Review of a three-helix minibinder against a HepT-like domain-containing protein

The target is a HepT-like domain-containing protein from Rhizobiaceae, and the sequence used here may be only one domain of it. HepT proteins are best known as the toxin half of a bacterial toxin-antitoxin pair.

Target sequence: MAHYYEAHSHEVLAGDWGAVSAVAAGIHNVYNGIEDILLSIARDVDDYVPTGGSAHQDILDQMAAAINGRRPALLNLSLYDHLFELKAFRHLVRHKYGFDLKPEKVAANFDLINAIFPEFIDAVVSLEKAMLEEIHDPANESKPGSR

The site is a long, mostly nonpolar surface on the target's helices. One side runs from V23 through G26, V30, G33 and I37 to D44, and the other from F110 through F117, I121 and E128 to I135. Acidic residues D36, D44, E128 and E134 sit around the greasy center, with one basic residue, R43, among them. Y5 and H136 lie in loops at the edges.

Starting binder sequence: MSKEKKIEQILKILYKLVKVEVQFDFLNPFIENGDPAAFSIEVIDKPSEEAEKRARRLFKILLEELRR

Here is the predicted structure of the unmutated complex.
């Protein structure tokens, strides 16, 4: 996958508007899927979903913090910073005219999402393991009778 | 919170994780072909083998928890 893109990236970098727009839309869709997961965690785990004009930033800030009694921090500093950059790129795509998107910007964000996607998956998997271990919490097993 | 409710929450997150992995896979196959128009036409409706294996493993563990 990555080898083919690198070998043929000249078409994207040369400003083929169809290719630039399609890659930008794909990055945008992946980021929206990531954010949908963050919103599910906010709703189901944190019991607080940010709203309003700053909600996109607020959700990232929330996921970078541990929530006492509920979960550890989901995002480490590196993952937070990279998602922050992808959020800014999503804003560019949303205002979108394919011919206004710079091919080098699209290529940089493609590299960025490929670099961070495994880290994001690992973070969510780690949260799922923590939630599963709460089900195994010895406190939920038979207790000695109280006196 | 009940065990059943916790399992439901884990399954919801698991489903969304598989879904975003499919969206990420759409991005990579499109770039391999080099045709931007094909991106909107090529629909990959299955998770990758790795994502599916991960999901099946977790789902099996959750079913065992329900039976305990």

This is a 68-residue minibinder whose helix 1 does most of the work. I10, I13, L17, V20, F24, L27 and I31 form its nonpolar stripe. K6, K12 and K16 make salt bridges to the target's E134, D44 and D36. Helix 3 adds a few contacts near L132 and H136, and helix 2 touches little. Both the structures and the effects on binding described here come from computation, and no experiment has tested them. Each variant is built on the best design so far, and its mutations are carried forward only if it is predicted to beat that design.

If I10F is tested, it should come out behind the best design so far, which therefore stays. I10 is in helix 1 and rests against the target's M131. With phenylalanine there, the model finds no trustworthy placement for the binder, so the new contacts cannot be read. The larger, flat ring probably fits this spot less well than a compact aliphatic chain.

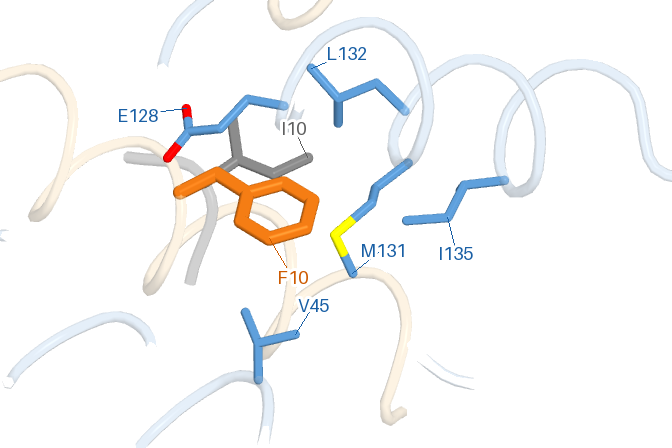
Close-up of I10F, with the old side chain in gray, the new one in orange and target residues V45, E128, M131, L132 and I135 in blue. Only one of the repeated predictions is pictured each time, with dashes for its possible hydrogen bonds; the text follows the consensus of the predictions, so the two can differ.

The sequence containing K3R + E21K + E52K is predicted to bind the target more loosely, and it is not carried forward. K3 lies against the target's I135, E21 lies against F117 and I121, and E52 in helix 3 has no lasting contact. The variant's placement is too uncertain to show what replaces these. Two charge reversals may upset how the binder meets a site of mixed charge, but the trio cannot say which mutation matters.

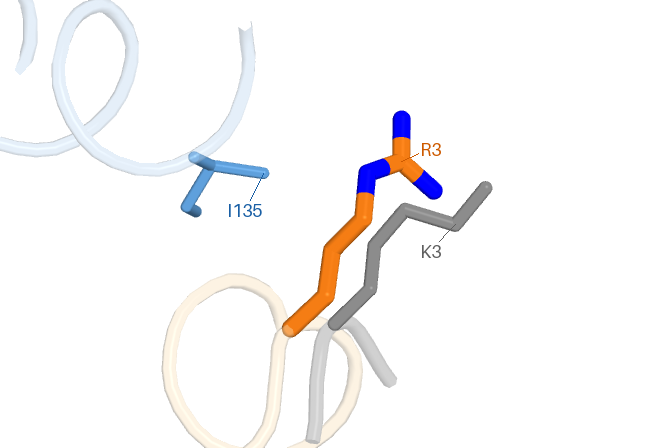
Close-up of K3R beside target residue I135.

The likely effect of K3R + I10F + L14Q is that binding gets much weaker, so the best design so far is unchanged. K3 and I10 cover the target's I135 and M131, while the backbone of L14 hydrogen-bonds to E128. None of these contacts can be followed, because the modeled complex is not reliably placed. The bulk of F10 is a plausible part of the problem; the shares of the other two remain unknown.

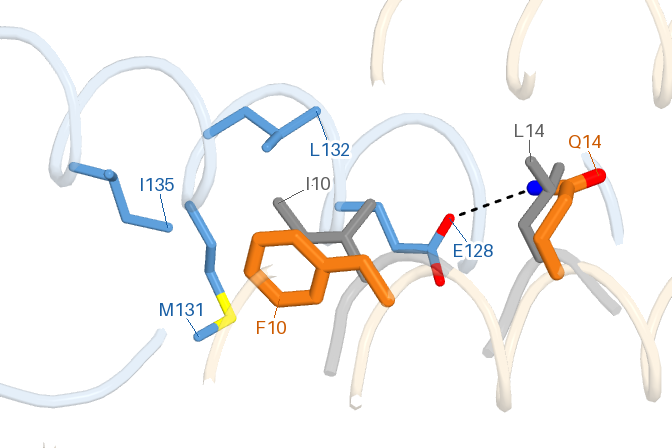
Close-up of I10F and L14Q beside target residues E128, M131, L132 and I135.

The binder is changed by V20A + L27I + N33G. What follows for binding is a large predicted impairment, and the variant is dropped. V20, midway along helix 1, fills a patch made by the target's V30, G33, I37 and F117. L27 sits against G26 and F110, and N33, in a loop, has no lasting contact. No dependable pose emerges. Alanine probably leaves the V20 patch underfilled, though the three mutations cannot be separated here.

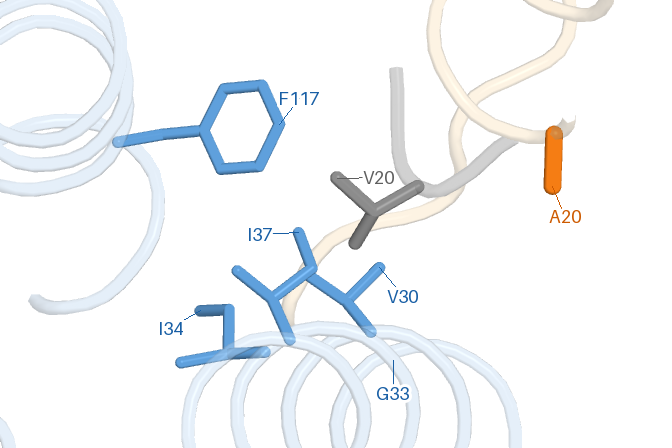
Close-up of V20A, laid onto the earlier design's pose, beside target residues V30, G33, I34, I37 and F117.

If N33S + F39Y + R54Y is tested, it should come out level with the best design so far, which is kept. F39 in helix 2 loses its contact with the target's A22, and R54 in helix 3 loses a glancing touch on I121 and V125. N33 had no contact to lose, and S33 makes none. Elsewhere, L62 now leans on L132. These positions sit at the margin of the interface, which may be why so little changes.

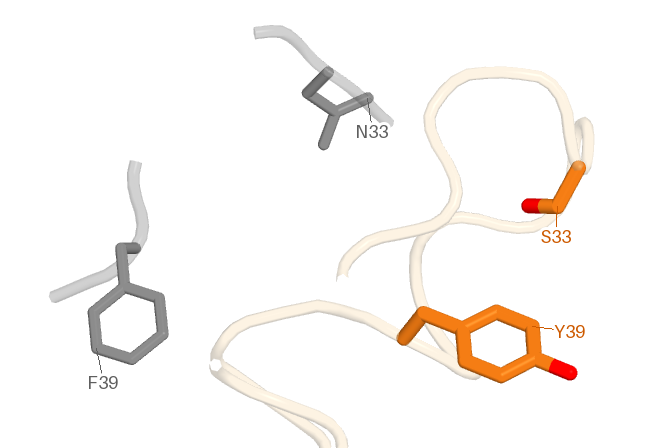
Close-up of F39Y and N33S, with the old binder laid onto the new pose and no target residue near enough to be drawn.

The sequence containing I7Q + E21P + F30W is predicted to bind the target far more loosely, and it is not kept. All three positions are in helix 1: I7 grazes the target's I135, F30 grazes V23, and E21 covers F117 and I121. The variant has no reliable pose. Proline tends to disrupt the middle of a helix, so E21P is a reasonable suspect, but the other two mutations are not cleared.

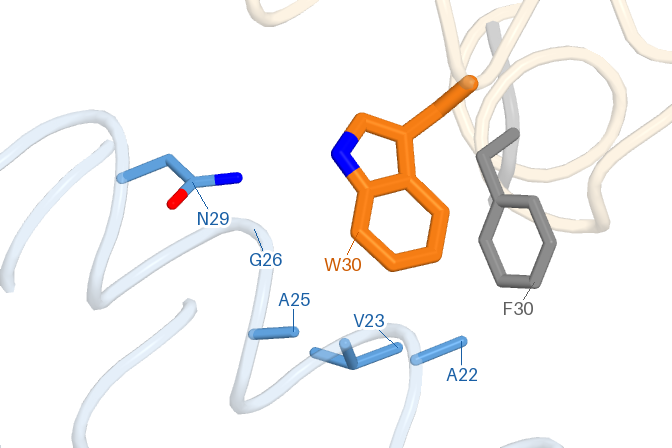
Close-up of F30W, laid onto the earlier design's pose, beside target residues A22, V23, A25, G26 and N29.

The likely effect of K16I + L17V + Q23Y is that binding gets much weaker, and the best design so far stands. K16 forms a salt bridge with the target's D36 and a hydrogen bond with S40. L17 fills the space by I37, I121 and V124, and Q23 brushes N29, V30 and G33. The model cannot place the variant with confidence. Isoleucine has no charge to offer D36, which probably costs something, though the trio blurs the cause.

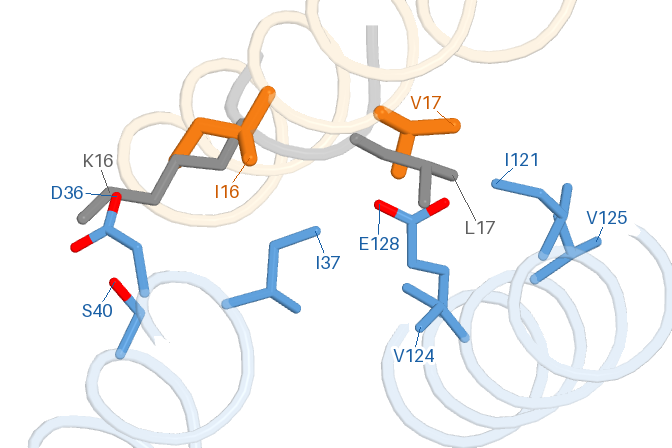
Close-up of K16I and L17V, laid onto the earlier design's pose, beside target residues D36, I37, S40, I121, V124, V125 and E128.

The binder is changed by K3R. What follows for binding is a predicted impairment, so K3 remains. This time the mutation stands alone and the pose is readable. R3 still lies against the target's I135, the positive charge is kept, and I10 even gains contact with L132. The contacts do not explain the loss.

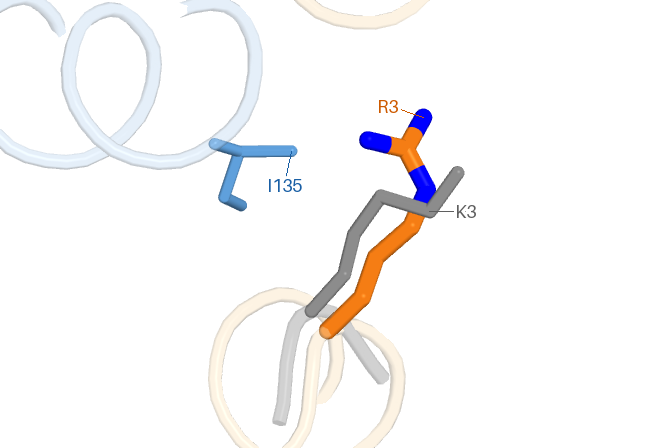
Close-up of K3R, tested alone, beside target residue I135.

If E65I is tested, it should come out level with the best design so far, and it is not carried forward. E65, near the end of helix 3, hydrogen-bonds to the target's H136. I65 gives that up and sits on L132 instead. The pose shifts: I10 reaches L132, F24 reaches I113, and F39 leaves A22. A polar contact seems to have been traded for nonpolar ones of similar worth.

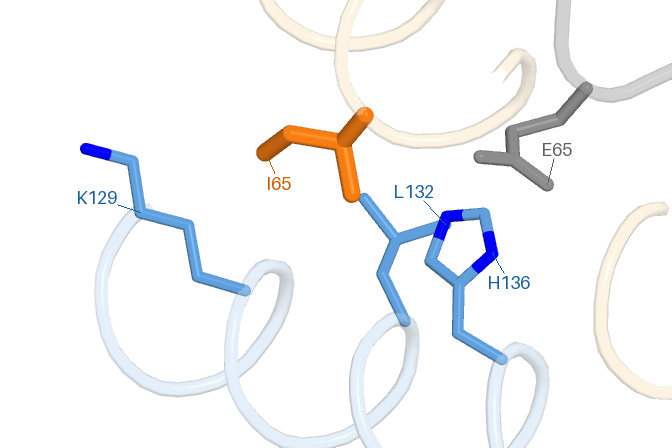
Close-up of E65I, with the old binder laid onto the new pose, beside target residues K129, L132 and H136.

The sequence containing K6R + F24Y + R54D is predicted to bind the target far more loosely, and it is set aside. K6 pairs with the target's E134, F24 sits against N114 and F117, and R54 only skims I121 and V125. The variant's pose is not dependable. K6R keeps its charge, whereas F24Y adds a polar hydroxyl at a largely nonpolar spot and R54D reverses a charge. Either could contribute, and neither is isolated.

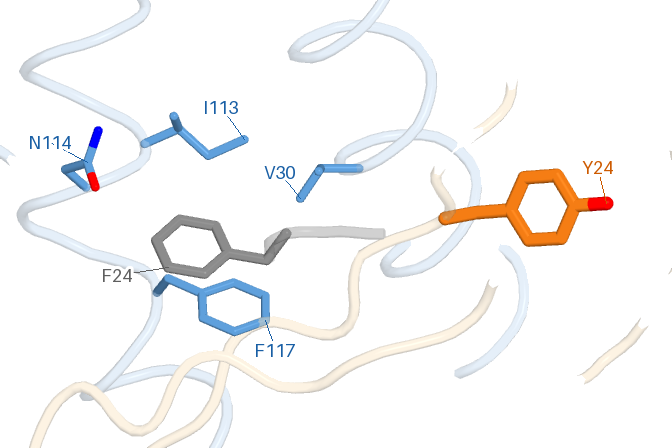
Close-up of F24Y, laid onto the earlier design's pose, beside target residues V30, I113, N114 and F117.

The likely effect of R68Q is that binding gets weaker, so R68 stays. R68, at the binder's very end, only skims the target's H136, and Q68 does not touch it. I10 and L62 gain contact with L132, and R54 gains I121, while L17 loses I121. Those changes do not clearly account for the result. Loss of a positive charge facing a target with several acidic residues is one possibility.

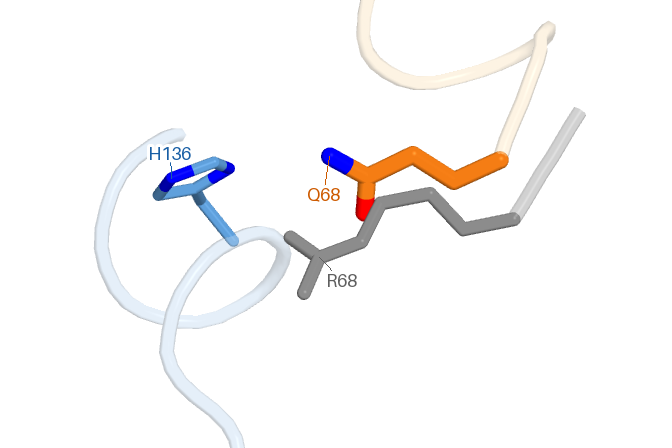
Close-up of R68Q beside target residue H136.

The binder is changed by L17A. What follows for binding is a predicted impairment, and L17 is retained. L17 sits in the middle of helix 1, filling the space between the target's I37, I121 and V124. A17 faces the same three residues but only grazes them. The pose moves, bringing I10 to L132 and the backbone of E65 into a hydrogen bond with H136. The smaller side chain most likely leaves nonpolar surface poorly covered, and the new contacts do not make up for it.

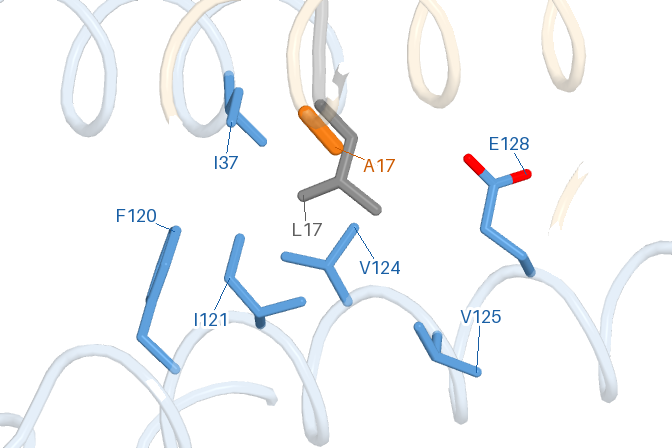
Close-up of L17A beside target residues I37, F120, I121, V124, V125 and E128.

If I10L is tested, it should come out level with the best design so far, which is left as it is. L10 touches the target's E128, M131 and L132, where I10 had only M131. In the shifted pose L17 gains F120 and R68 gains H136, but I13 loses E128, V20 loses I37 and F39 loses A22. Leucine and isoleucine are equally large and equally greasy, which fits the even result.

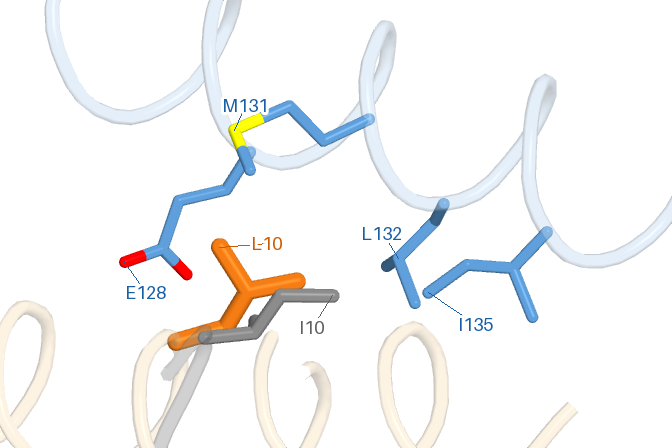
Close-up of I10L beside target residues E128, M131, L132 and I135.

The sequence containing K16H + V20Y + I61L is predicted to bind the target far more loosely, and it is not adopted. K16 pairs with the target's D36, V20 fills the patch around V30, G33, I37 and F117, and I61 in helix 3 meets L132. No trustworthy pose results. Tyrosine is probably too bulky for the V20 patch, and histidine is a weaker partner for D36 because it is mostly uncharged. The variant cannot rank these causes.

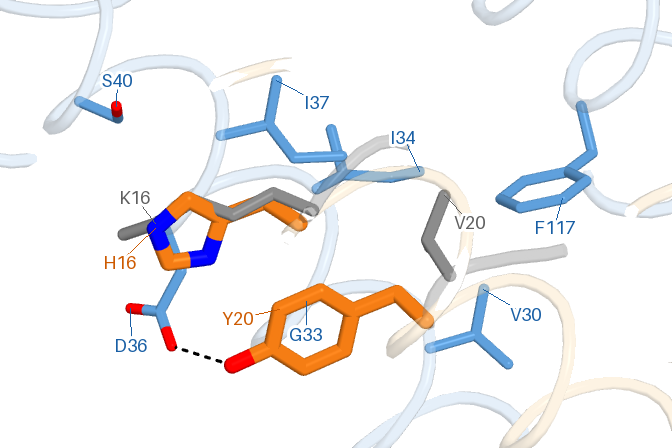
Close-up of V20Y and K16H beside target residues V30, G33, I34, D36, I37, S40 and F117.

The likely effect of L14Q + L27I + P36T is that binding gets stronger, and all three mutations are carried forward. Q14 keeps the backbone hydrogen bond to the target's E128 and adds one from its side chain. I27 holds G26 and F110 and also meets I27 of the target. T36, in helix 2, loses a light touch on G18 and A22. The pose shifts: I10 gains E128, L17 gains F120 and F24 gains I113, while K16 loses S40 and V20 loses I37. A polar side chain facing E128 may help, but the gain belongs to the trio.

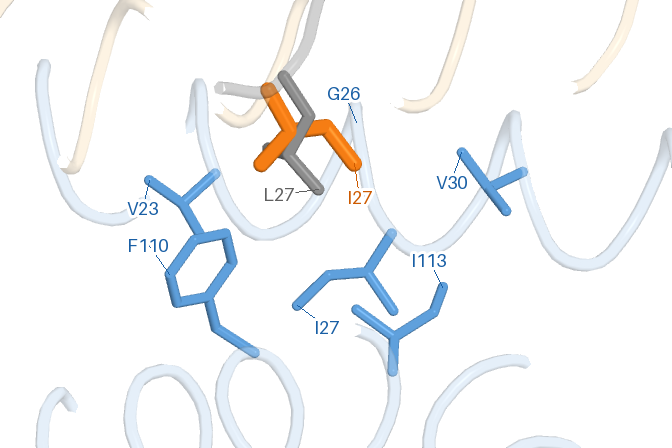
Close-up of L27I beside target residues V23, G26, I27, V30, F110 and I113.

The binder is changed by F39S. What follows for binding is a predicted enhancement, and S39 joins the best design so far. In the current pose F39, in helix 2, rests on the target's Y5, and S39 touches nothing. The contacts alone would not suggest a gain. Perhaps a large greasy ring at the edge of the interface is worth less than a small polar residue that sits comfortably in water.

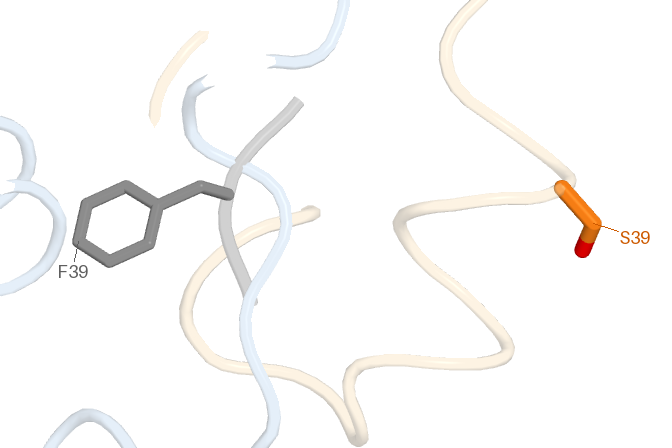
Close-up of F39S, with the old binder laid onto the new pose and no target residue near enough to be drawn.

If K3R + I10F + V20A is tested, it should come out far behind the best design so far, which is unchanged. I10 now covers the target's E128, M131 and L132, V20 covers V30, G33 and F117, and K3 still meets I135. The variant has no dependable pose. A ring too large at position 10 and a side chain too small at position 20 would both be expected to harm the fit, but their shares are unknown.

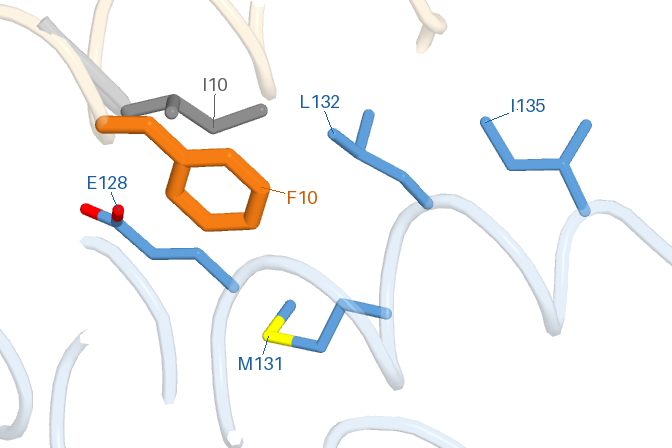
Close-up of I10F beside target residues E128, M131, L132 and I135.

The sequence containing K3R + T36P + L62I is predicted to bind the target far more loosely, and it is rejected. R3 stays on the target's I135, P36 has no lasting contact, and I62 skims L132 just as L62 did. L58 gains L132, R68 gains H136, and K12 moves away from the like-charged R43. Against that, Q14 loses its hydrogen bond to E128. That loss may matter, but it hardly explains so large a drop.

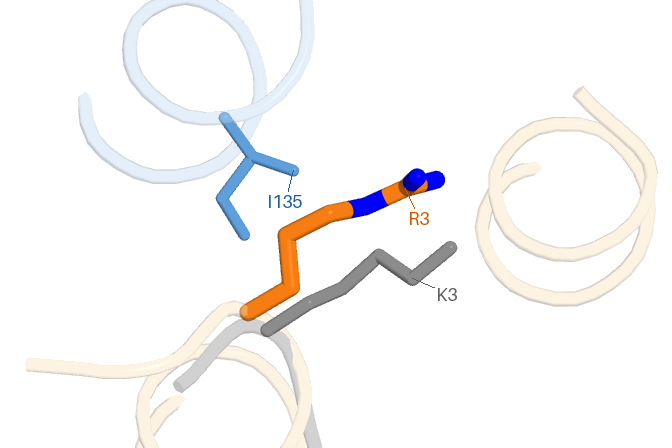
Close-up of K3R beside target residue I135 in the variant that also carries T36P and L62I.

The likely effect of L17M + F24P + I31V is that binding gets much weaker, and none of the three is kept. L17 touches the target's I37, F120, I121 and V124, F24 touches I113, N114 and F117, and I31 touches V23 and F110. The model gives no reliable pose. Proline within helix 1 probably disturbs the helix and also removes the ring from F24's place, though the other two mutations may add to the harm.

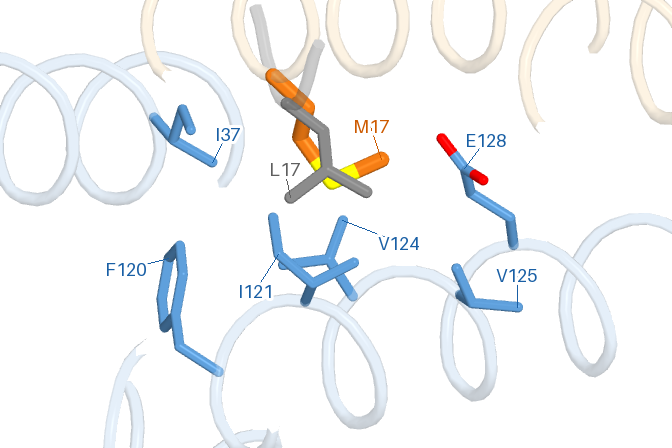
Close-up of L17M beside target residues I37, F120, I121, V124, V125 and E128.

The overall best is the starting design with L14Q, L27I, P36T and F39S, and it is predicted to bind far better than the start.

Final binder sequence: MSKEKKIEQILKIQYKLVKVEVQFDFINPFIENGDTAASSIEVIDKPSEEAEKRARRLFKILLEELRR

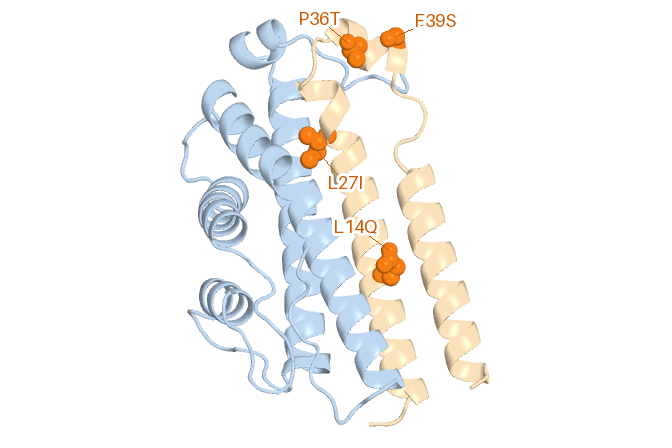
The whole final complex, with the target in pale blue, the binder in pale orange and the side chains that differ from the start as orange spheres.

The predictions favor a binder that lays one well-formed helix along this target, greasy in the middle and positively charged where it meets acids. Position 17 wants leucine by I37, F120, I121 and V124: alanine alone is predicted to be worse, while valine and methionine fail only in company. Position 10 wants an aliphatic chain by E128, M131 and L132. Leucine does as well as isoleucine there, and phenylalanine does worse even alone. Valine at position 20 looks well sized for V30, G33 and F117, since variants with alanine or tyrosine there do badly, though always alongside other mutations. F24, I27 and I31 continue the nonpolar stripe toward F110 and V23.

Lysines at positions 6, 12 and 16 suit E134, D44 and D36. Replacing K16 with an isoleucine or histidine appears only in variants that fail, never alone. K3 and R68 are worth keeping, because K3R and R68Q are each predicted to be worse alone, for reasons the contacts leave open. Glutamine at position 14 pairs sensibly with E128, but its benefit is not separated from that of L27I and P36T. Position 65 is more forgiving, with glutamate and isoleucine predicted to be equal. At position 39, away from the core, serine is favored over phenylalanine. The things to avoid are an aromatic ring at position 10, a shortened side chain at position 17 and, with less certainty, proline inside helix 1.